Engineer: The site on the thiamine S protein from Methanogenium has hydrophobic strand residues bordered by loops rich in acidic side chains. How does a binder cover the greasy part while accommodating the polar groups around it?

The target sequence: MPVVRFRFSRSQTVSEYVYQEGETYADLLLRCGLIPDTVLIFAGDRSLPEDTPVCEDEVTIEETASRG

The starting design, an 86-residue minibinder: DKKRKFLKFLEKFYDILNSPEYKDDPEVQYFKDLVELIIELVENSPNFENYIDQFMRKLKKFLKKNPEFKELKELYKELKREFRSV

Predicted starting complex, target first:
Amino acid sequence: MPVVRFRFSRSQTVSEYVYQEGETYADLLLRCGLIPDTVLIFAGDRSLPEDTPVCEDEVTIEETASRG
Amino acid sequence: DKKRKFLKFLEKFYDILNSPEYKDDPEVQYFKDLVELIIELVENSPNFENYIDQFMRKLKKFLKKNPEFKELKELYKELKREFRSV
């Protein structure tokens, strides 16, 4: 099963997620309880649309500030 | 400079989205939160140009879902003219 690493920039944590071929970043974010419209996704310096099929080994997730 | 111009556009988008008439619209509130995030990232990042493209993609998607935002659509056109063809 393929795995992608989400590096969450705000918390400085890395989480691994198993995904199915053809699953998009938006699909995976929704499974993780995140709202895709509230995050930005980067592969290195390159921005990725959330409706892109997962194909990177690791991506950086920038998310809106948590209120508390 | 280019960074300051982009920040000024983001502030204009934020002001429109922050209108009290939209406070109960979760999609507008989520997009407003995204604009706030991008402002923070641009202010704290030397690679702010990565955020221009991402913002324009998110804004285009938002405007497709919310065609009633004529003011945002006009501001989007101005943004494209300013930052197109780097």

Analyst: Every structure and binding effect here is computed, not measured. The binder starts with helix 2 lying against target Leu40 and the stretch from Glu62 to Thr64. Helix 3 covers target Phe42 and pairs lysines with target Asp37 and Glu50. Each step is compared with the baseline, the best design so far.

Engineer: Does Q54W+K58A outperform the starting design?

Analyst: No, it is predicted to underperform. Binder Gln54 rests against target Leu40 and Ser47, while binder Lys58 hydrogen-bonds to the backbone of target Pro36 and Val39 and forms a salt bridge with Glu50. Alanine cannot make those bonds, and tryptophan may be too bulky, but the variant cannot be placed reliably. Neither edit is kept.

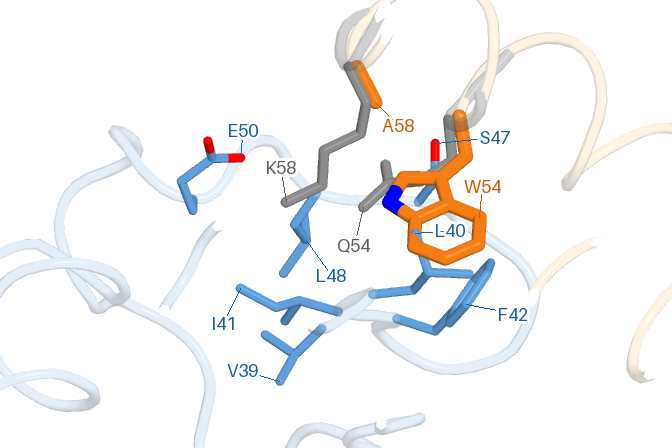
Q54W+K58A laid onto the earlier pose, with old side chains gray, new ones orange and target residues, including Val39, Leu40 and Glu50, blue. Only one of the repeated predictions is pictured each time, with dashes for its possible hydrogen bonds; the description keeps to bonds found in a majority of the models.

Engineer: Is it true that Y30F+L37V would leave binding unaffected?

Analyst: No, predicted binding drops, so the baseline stays. Binder Tyr30 touches target Ile35 and Thr38, and binder Leu37 spans target Leu40 and Glu62 through Thr64. The variant's placement is uncertain, and either the missing hydroxyl or valine's shorter reach could be responsible.

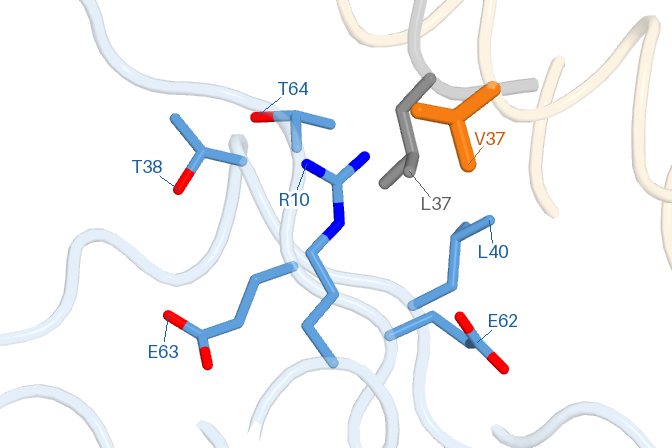
L37V beside target Leu40, Glu62, Glu63 and Thr64.

Engineer: Should I expect Y30R+N50P to leave binding intact, or change it?

Analyst: Expect a change for the better, and both edits are kept. Binder Arg30 retains tyrosine's contacts. Binder Pro50 gives up asparagine's hydrogen bond to the backbone of target Asp45, but still touches that residue and adds Phe42, a plausible partner for its nonpolar ring. Binder Gln54 also gains a bond to the backbone of target Ile41. The credit cannot be divided between the edits.

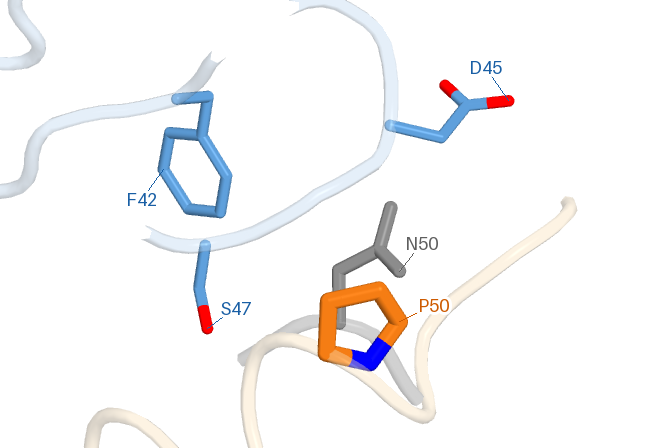
N50P beside target Phe42, Asp45 and Ser47.

Engineer: Would Q29L+L37F+K58A be a stronger or a weaker candidate?

Analyst: Far weaker, by prediction, and it is set aside. Binder Gln29 has no lasting target contact. Phenylalanine may crowd the space binder Leu37 fills, and alanine again removes the polar bonds of binder Lys58. Without a dependable model of the complex, the cause stays open.

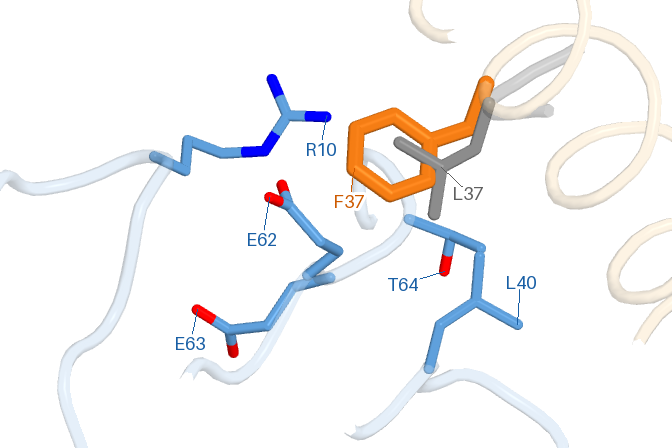
L37F laid onto the earlier pose, near target Leu40, Glu62 and Thr64.

Engineer: Explain whether D33V gains or loses affinity.

Analyst: It loses predicted affinity, so aspartate stays. Both side chains touch target Thr64 from helix 2, and the contacts do not explain the loss.

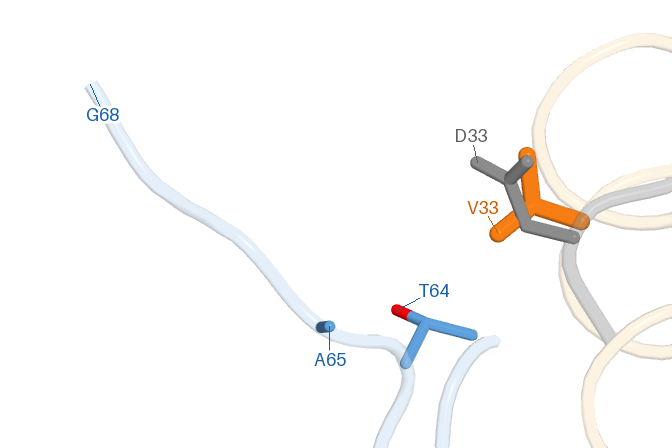
D33V beside target Thr64, Ala65 and Gly68.

Engineer: Does Q54Y make a better or a worse binder?

Analyst: A far worse one, as modelled, with no trustworthy bound arrangement. Binder Gln54 sits among target Leu40, Phe42 and Ser47 while bonding to the Ile41 backbone. A rigid aromatic ring probably cannot match that slim amide's fit. Glutamine stays.

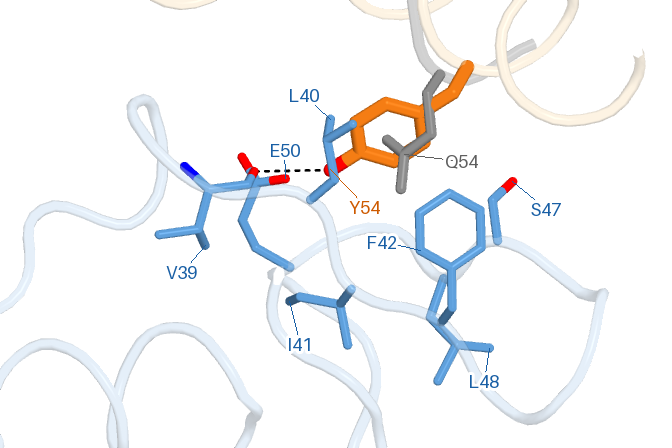
Q54Y among target Leu40, Ile41, Phe42 and Ser47.

Engineer: Does L34I outperform the baseline?

Analyst: Yes, it is predicted to, and it is carried forward. In helix 2, binder Leu34 touches target Leu40 and Thr64. Isoleucine keeps both and adds Asp37, Thr38 and Val39. The side chains are the same size, so branching nearer the backbone seems to fit this surface better.

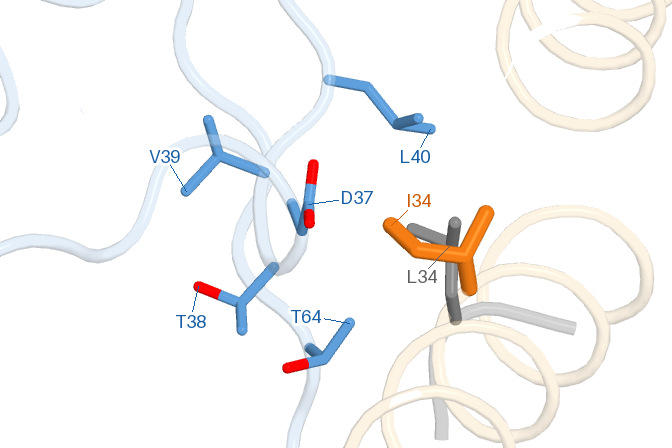
L34I beside target Asp37, Thr38, Val39, Leu40 and Thr64.

Engineer: Is it true that I16V+R57Y would leave binding unaffected?

Analyst: No, computed binding rises, and both edits join the baseline. Binder Arg57, in helix 3, hydrogen-bonds to target Ser47 and touches Pro49. Tyrosine gives up those bonds and lies against Pro49 and Glu50. Aromatic rings often sit well on proline, which may explain the gain, though binder Val16, away from the interface in helix 1, could contribute.

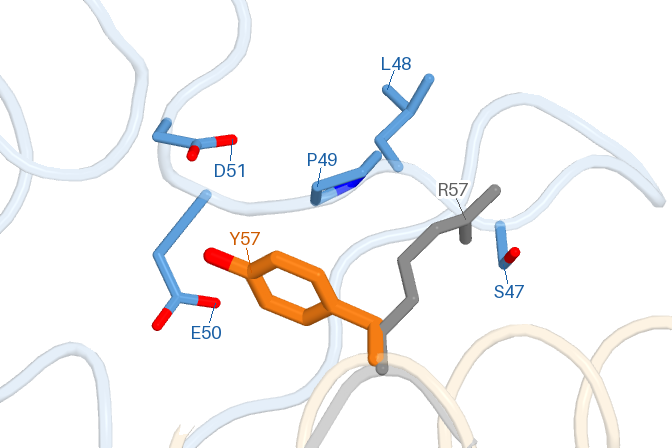
R57Y beside target Ser47, Pro49 and Glu50.

Engineer: Should I expect D53K to leave binding intact, or change it?

Analyst: Expect it to stay about the same, so the baseline keeps aspartate. Either side chain only grazes target Ser47 from helix 3, which may be why reversing the charge matters so little.

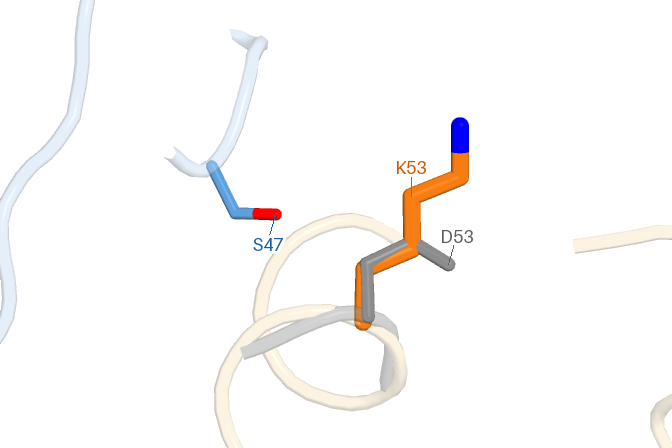
D53K near target Ser47.

Engineer: Would K5I+E21K be a stronger or a weaker candidate?

Analyst: Stronger, the prediction suggests, and both are kept. Neither binder position 5, in helix 1, nor 21, in a loop, holds a target contact before or after. Elsewhere, binder Gln54 gains a bond to the backbone of target Leu48, and binder Glu27 no longer sits near the like charge of target Asp37. The benefit appears indirect.

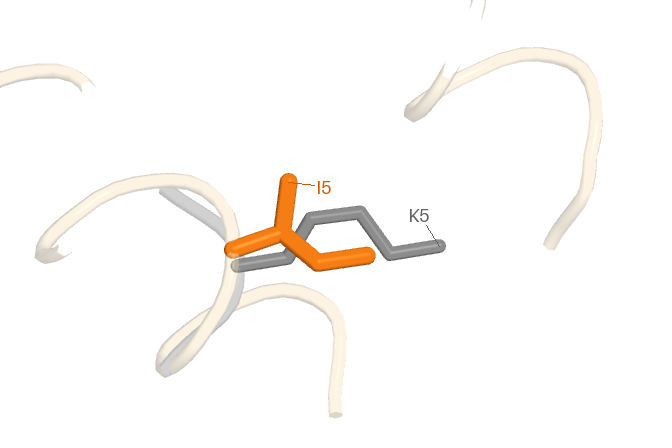
K5I, with no target residue close enough to draw.

Engineer: Does D33E+I34N gain or lose affinity?

Analyst: It loses much of its predicted affinity and is dropped. Binder Glu33 trades aspartate's salt bridge with target Arg67 for a hydrogen bond to Ser66. Binder Asn34 bonds to the backbone of target Asp37 but loses isoleucine's broad packing, and binder Gln54 loses its backbone bonds. Lost packing is a likely cause, and a new salt bridge from binder Arg30 to target Asp37 does not rescue the variant.

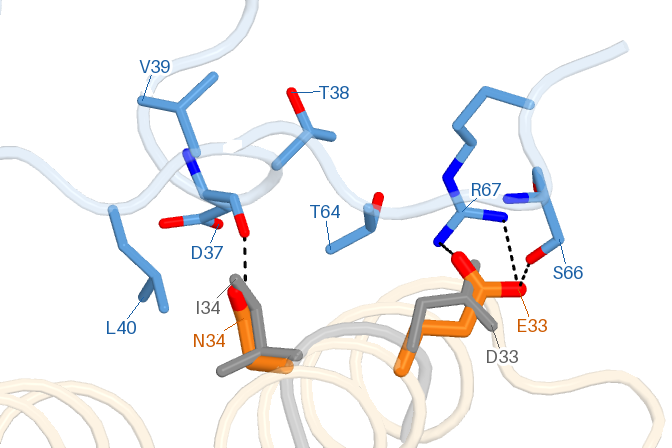
D33E+I34N near target Asp37, Leu40, Ser66 and Arg67.

Engineer: Assess whether R30H+D53N makes a better or a worse binder.

Analyst: A worse one, by prediction, so neither is kept. Binder Arg30 touches target Thr38, and histidine adds Ile35, while binder position 53 still just brushes target Ser47. Hydrogen bonds vanish from binder Asn47 to target Asp45 and from binder Gln54 to target Leu48. Those losses, or the loss of arginine's charge, may matter.

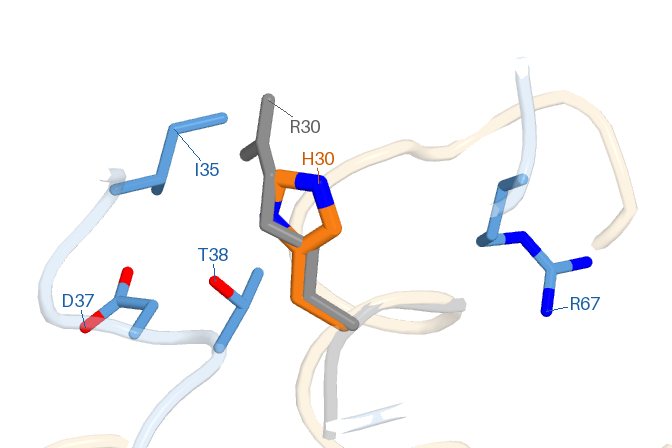
R30H near target Ile35, Asp37 and Thr38.

Engineer: Does R30L+E43Q+Y51K outperform the baseline?

Analyst: No, it underperforms in the prediction, and the baseline holds. Binder Leu30 only skims target Asp37 and Thr38, where arginine rests against Thr38. Binder Lys51 still meets target Phe42, but without tyrosine's ring, and binder position 43 stays off the interface. No single edit can be blamed.

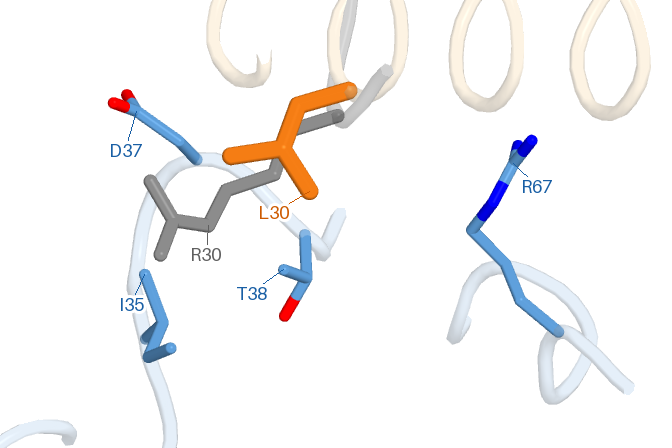
R30L near target Ile35, Asp37 and Thr38.

Engineer: Is it true that R30Q alone would leave binding unaffected?

Analyst: No, modelled binding drops, and arginine stays. Both touch target Thr38, so packing does not explain it. A positive charge near target Asp37 may help, which would also fit the histidine and leucine steps.

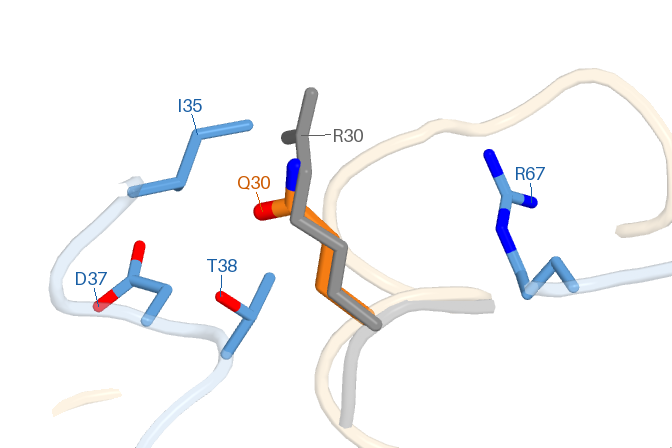
R30Q near target Asp37, Thr38 and Arg67.

Engineer: Should I expect I34T to leave binding intact, or change it?

Analyst: Expect a large change for the worse, so isoleucine stays. Like asparagine, binder Thr34 bonds to the backbone of target Asp37 and loses the packing from Asp37 through Leu40 and on Thr64. Threonine branches as isoleucine does, so nonpolar bulk seems necessary too.

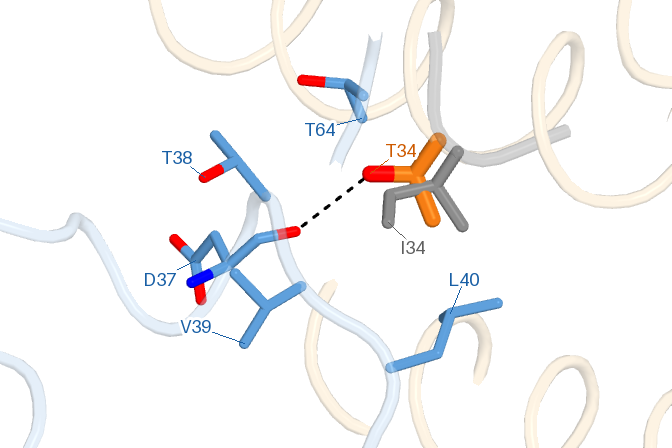
I34T beside target Asp37, Leu40 and Thr64.

Engineer: Would K65N be a stronger or a weaker candidate?

Analyst: Neither; it is predicted to be equivalent and is not adopted. The salt bridge from binder Lys65, in helix 3, to target Asp37 disappears, but binder Arg30 forms one with that aspartate, perhaps compensating.

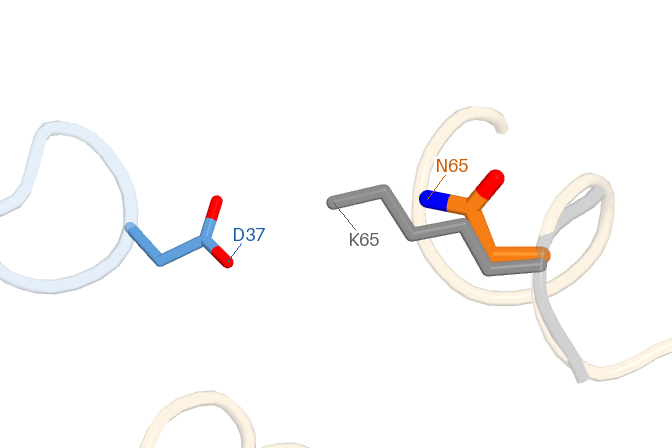
K65N near target Asp37.

Engineer: Explain whether I34M+I38T gains or loses affinity.

Analyst: Predicted affinity falls sharply, and both are discarded. Binder Met34 keeps isoleucine's contacts except target Asp37. Binder Ile38, also in helix 2, rests on target Leu40, which threonine hardly reaches, and binder Gln54 loses its bond to target Ile41. Poorer coverage of Leu40 is a plausible cause, but neither edit is isolated.

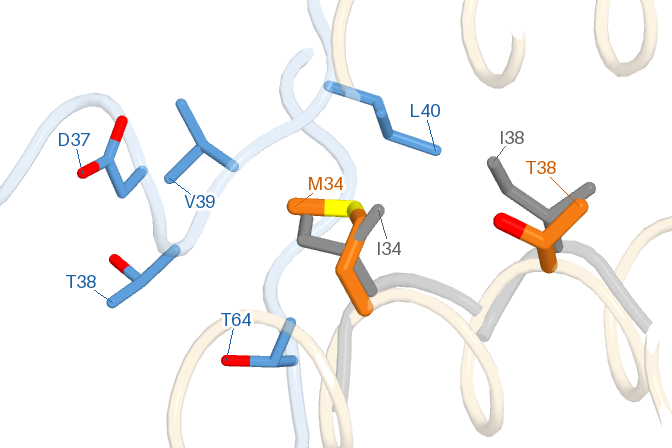
I34M+I38T near target Asp37, Val39, Leu40 and Thr64.

Engineer: Does D1S+D33G+F48I make a better or a worse binder?

Analyst: A better one, as computed, and all three are kept. Binder Gly33 loses aspartate's salt bridge with target Arg67 and most of its contact with Thr64. Binder positions 1 and 48 have no stable target contact either way. Binder Arg30 gains a salt bridge with target Asp37, while binder Asn47 loses its bond to target Asp45. Shedding negative charge may suit this acidic site, but that cannot be the whole explanation, since D33V does so too and fares worse.

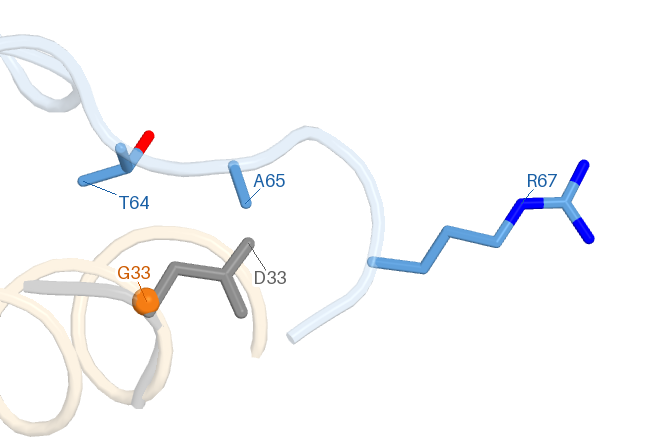
D33G near target Thr64, Ala65 and Arg67.

Engineer: Which design is best overall?

Analyst: The one carrying D1S+K5I+I16V+E21K+Y30R+D33G+L34I+F48I+N50P+R57Y. It is predicted to bind far better than the start, with a confidently modelled interface.

Its sequence: SKKRIFLKFLEKFYDVLNSPKYKDDPEVQRFKGIVELIIELVENSPNIEPYIDQFMYKLKKFLKKNPEFKELKELYKELKREFRSV

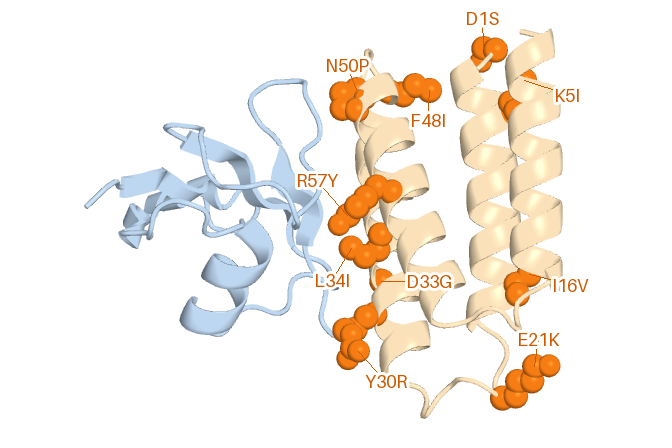
The whole final complex, with the target pale blue, the binder pale orange and side chains that differ from the start as orange spheres.

Engineer: What does this target want from a binder?

Analyst: The predictions favor closely fitted aliphatic side chains over target Leu40. Binder Ile34 has the clearest support, while the evidence for Leu37 and Ile38 comes from combined edits. Beside them, they favor a slim polar side chain, binder Gln54, that reaches the backbone of target Ile41 and Leu48.

At the rim, the favored design uses rings, with binder Pro50 and Tyr51 on target Phe42 and binder Tyr57 on target Pro49. It also meets target Asp37 and Glu50 with positive charge from binder Arg30, Lys58 and Lys61, with Lys58 bonding to the target backbone as well. Binder positions 53 and 65 appear more tolerant.

The predictions argue against polar side chains at binder position 34, even when they add a hydrogen bond, against aromatics at 54, and against neutral replacements for Arg30. Less certainly, they disfavor resizing binder Leu37 or trimming Lys58 to alanine.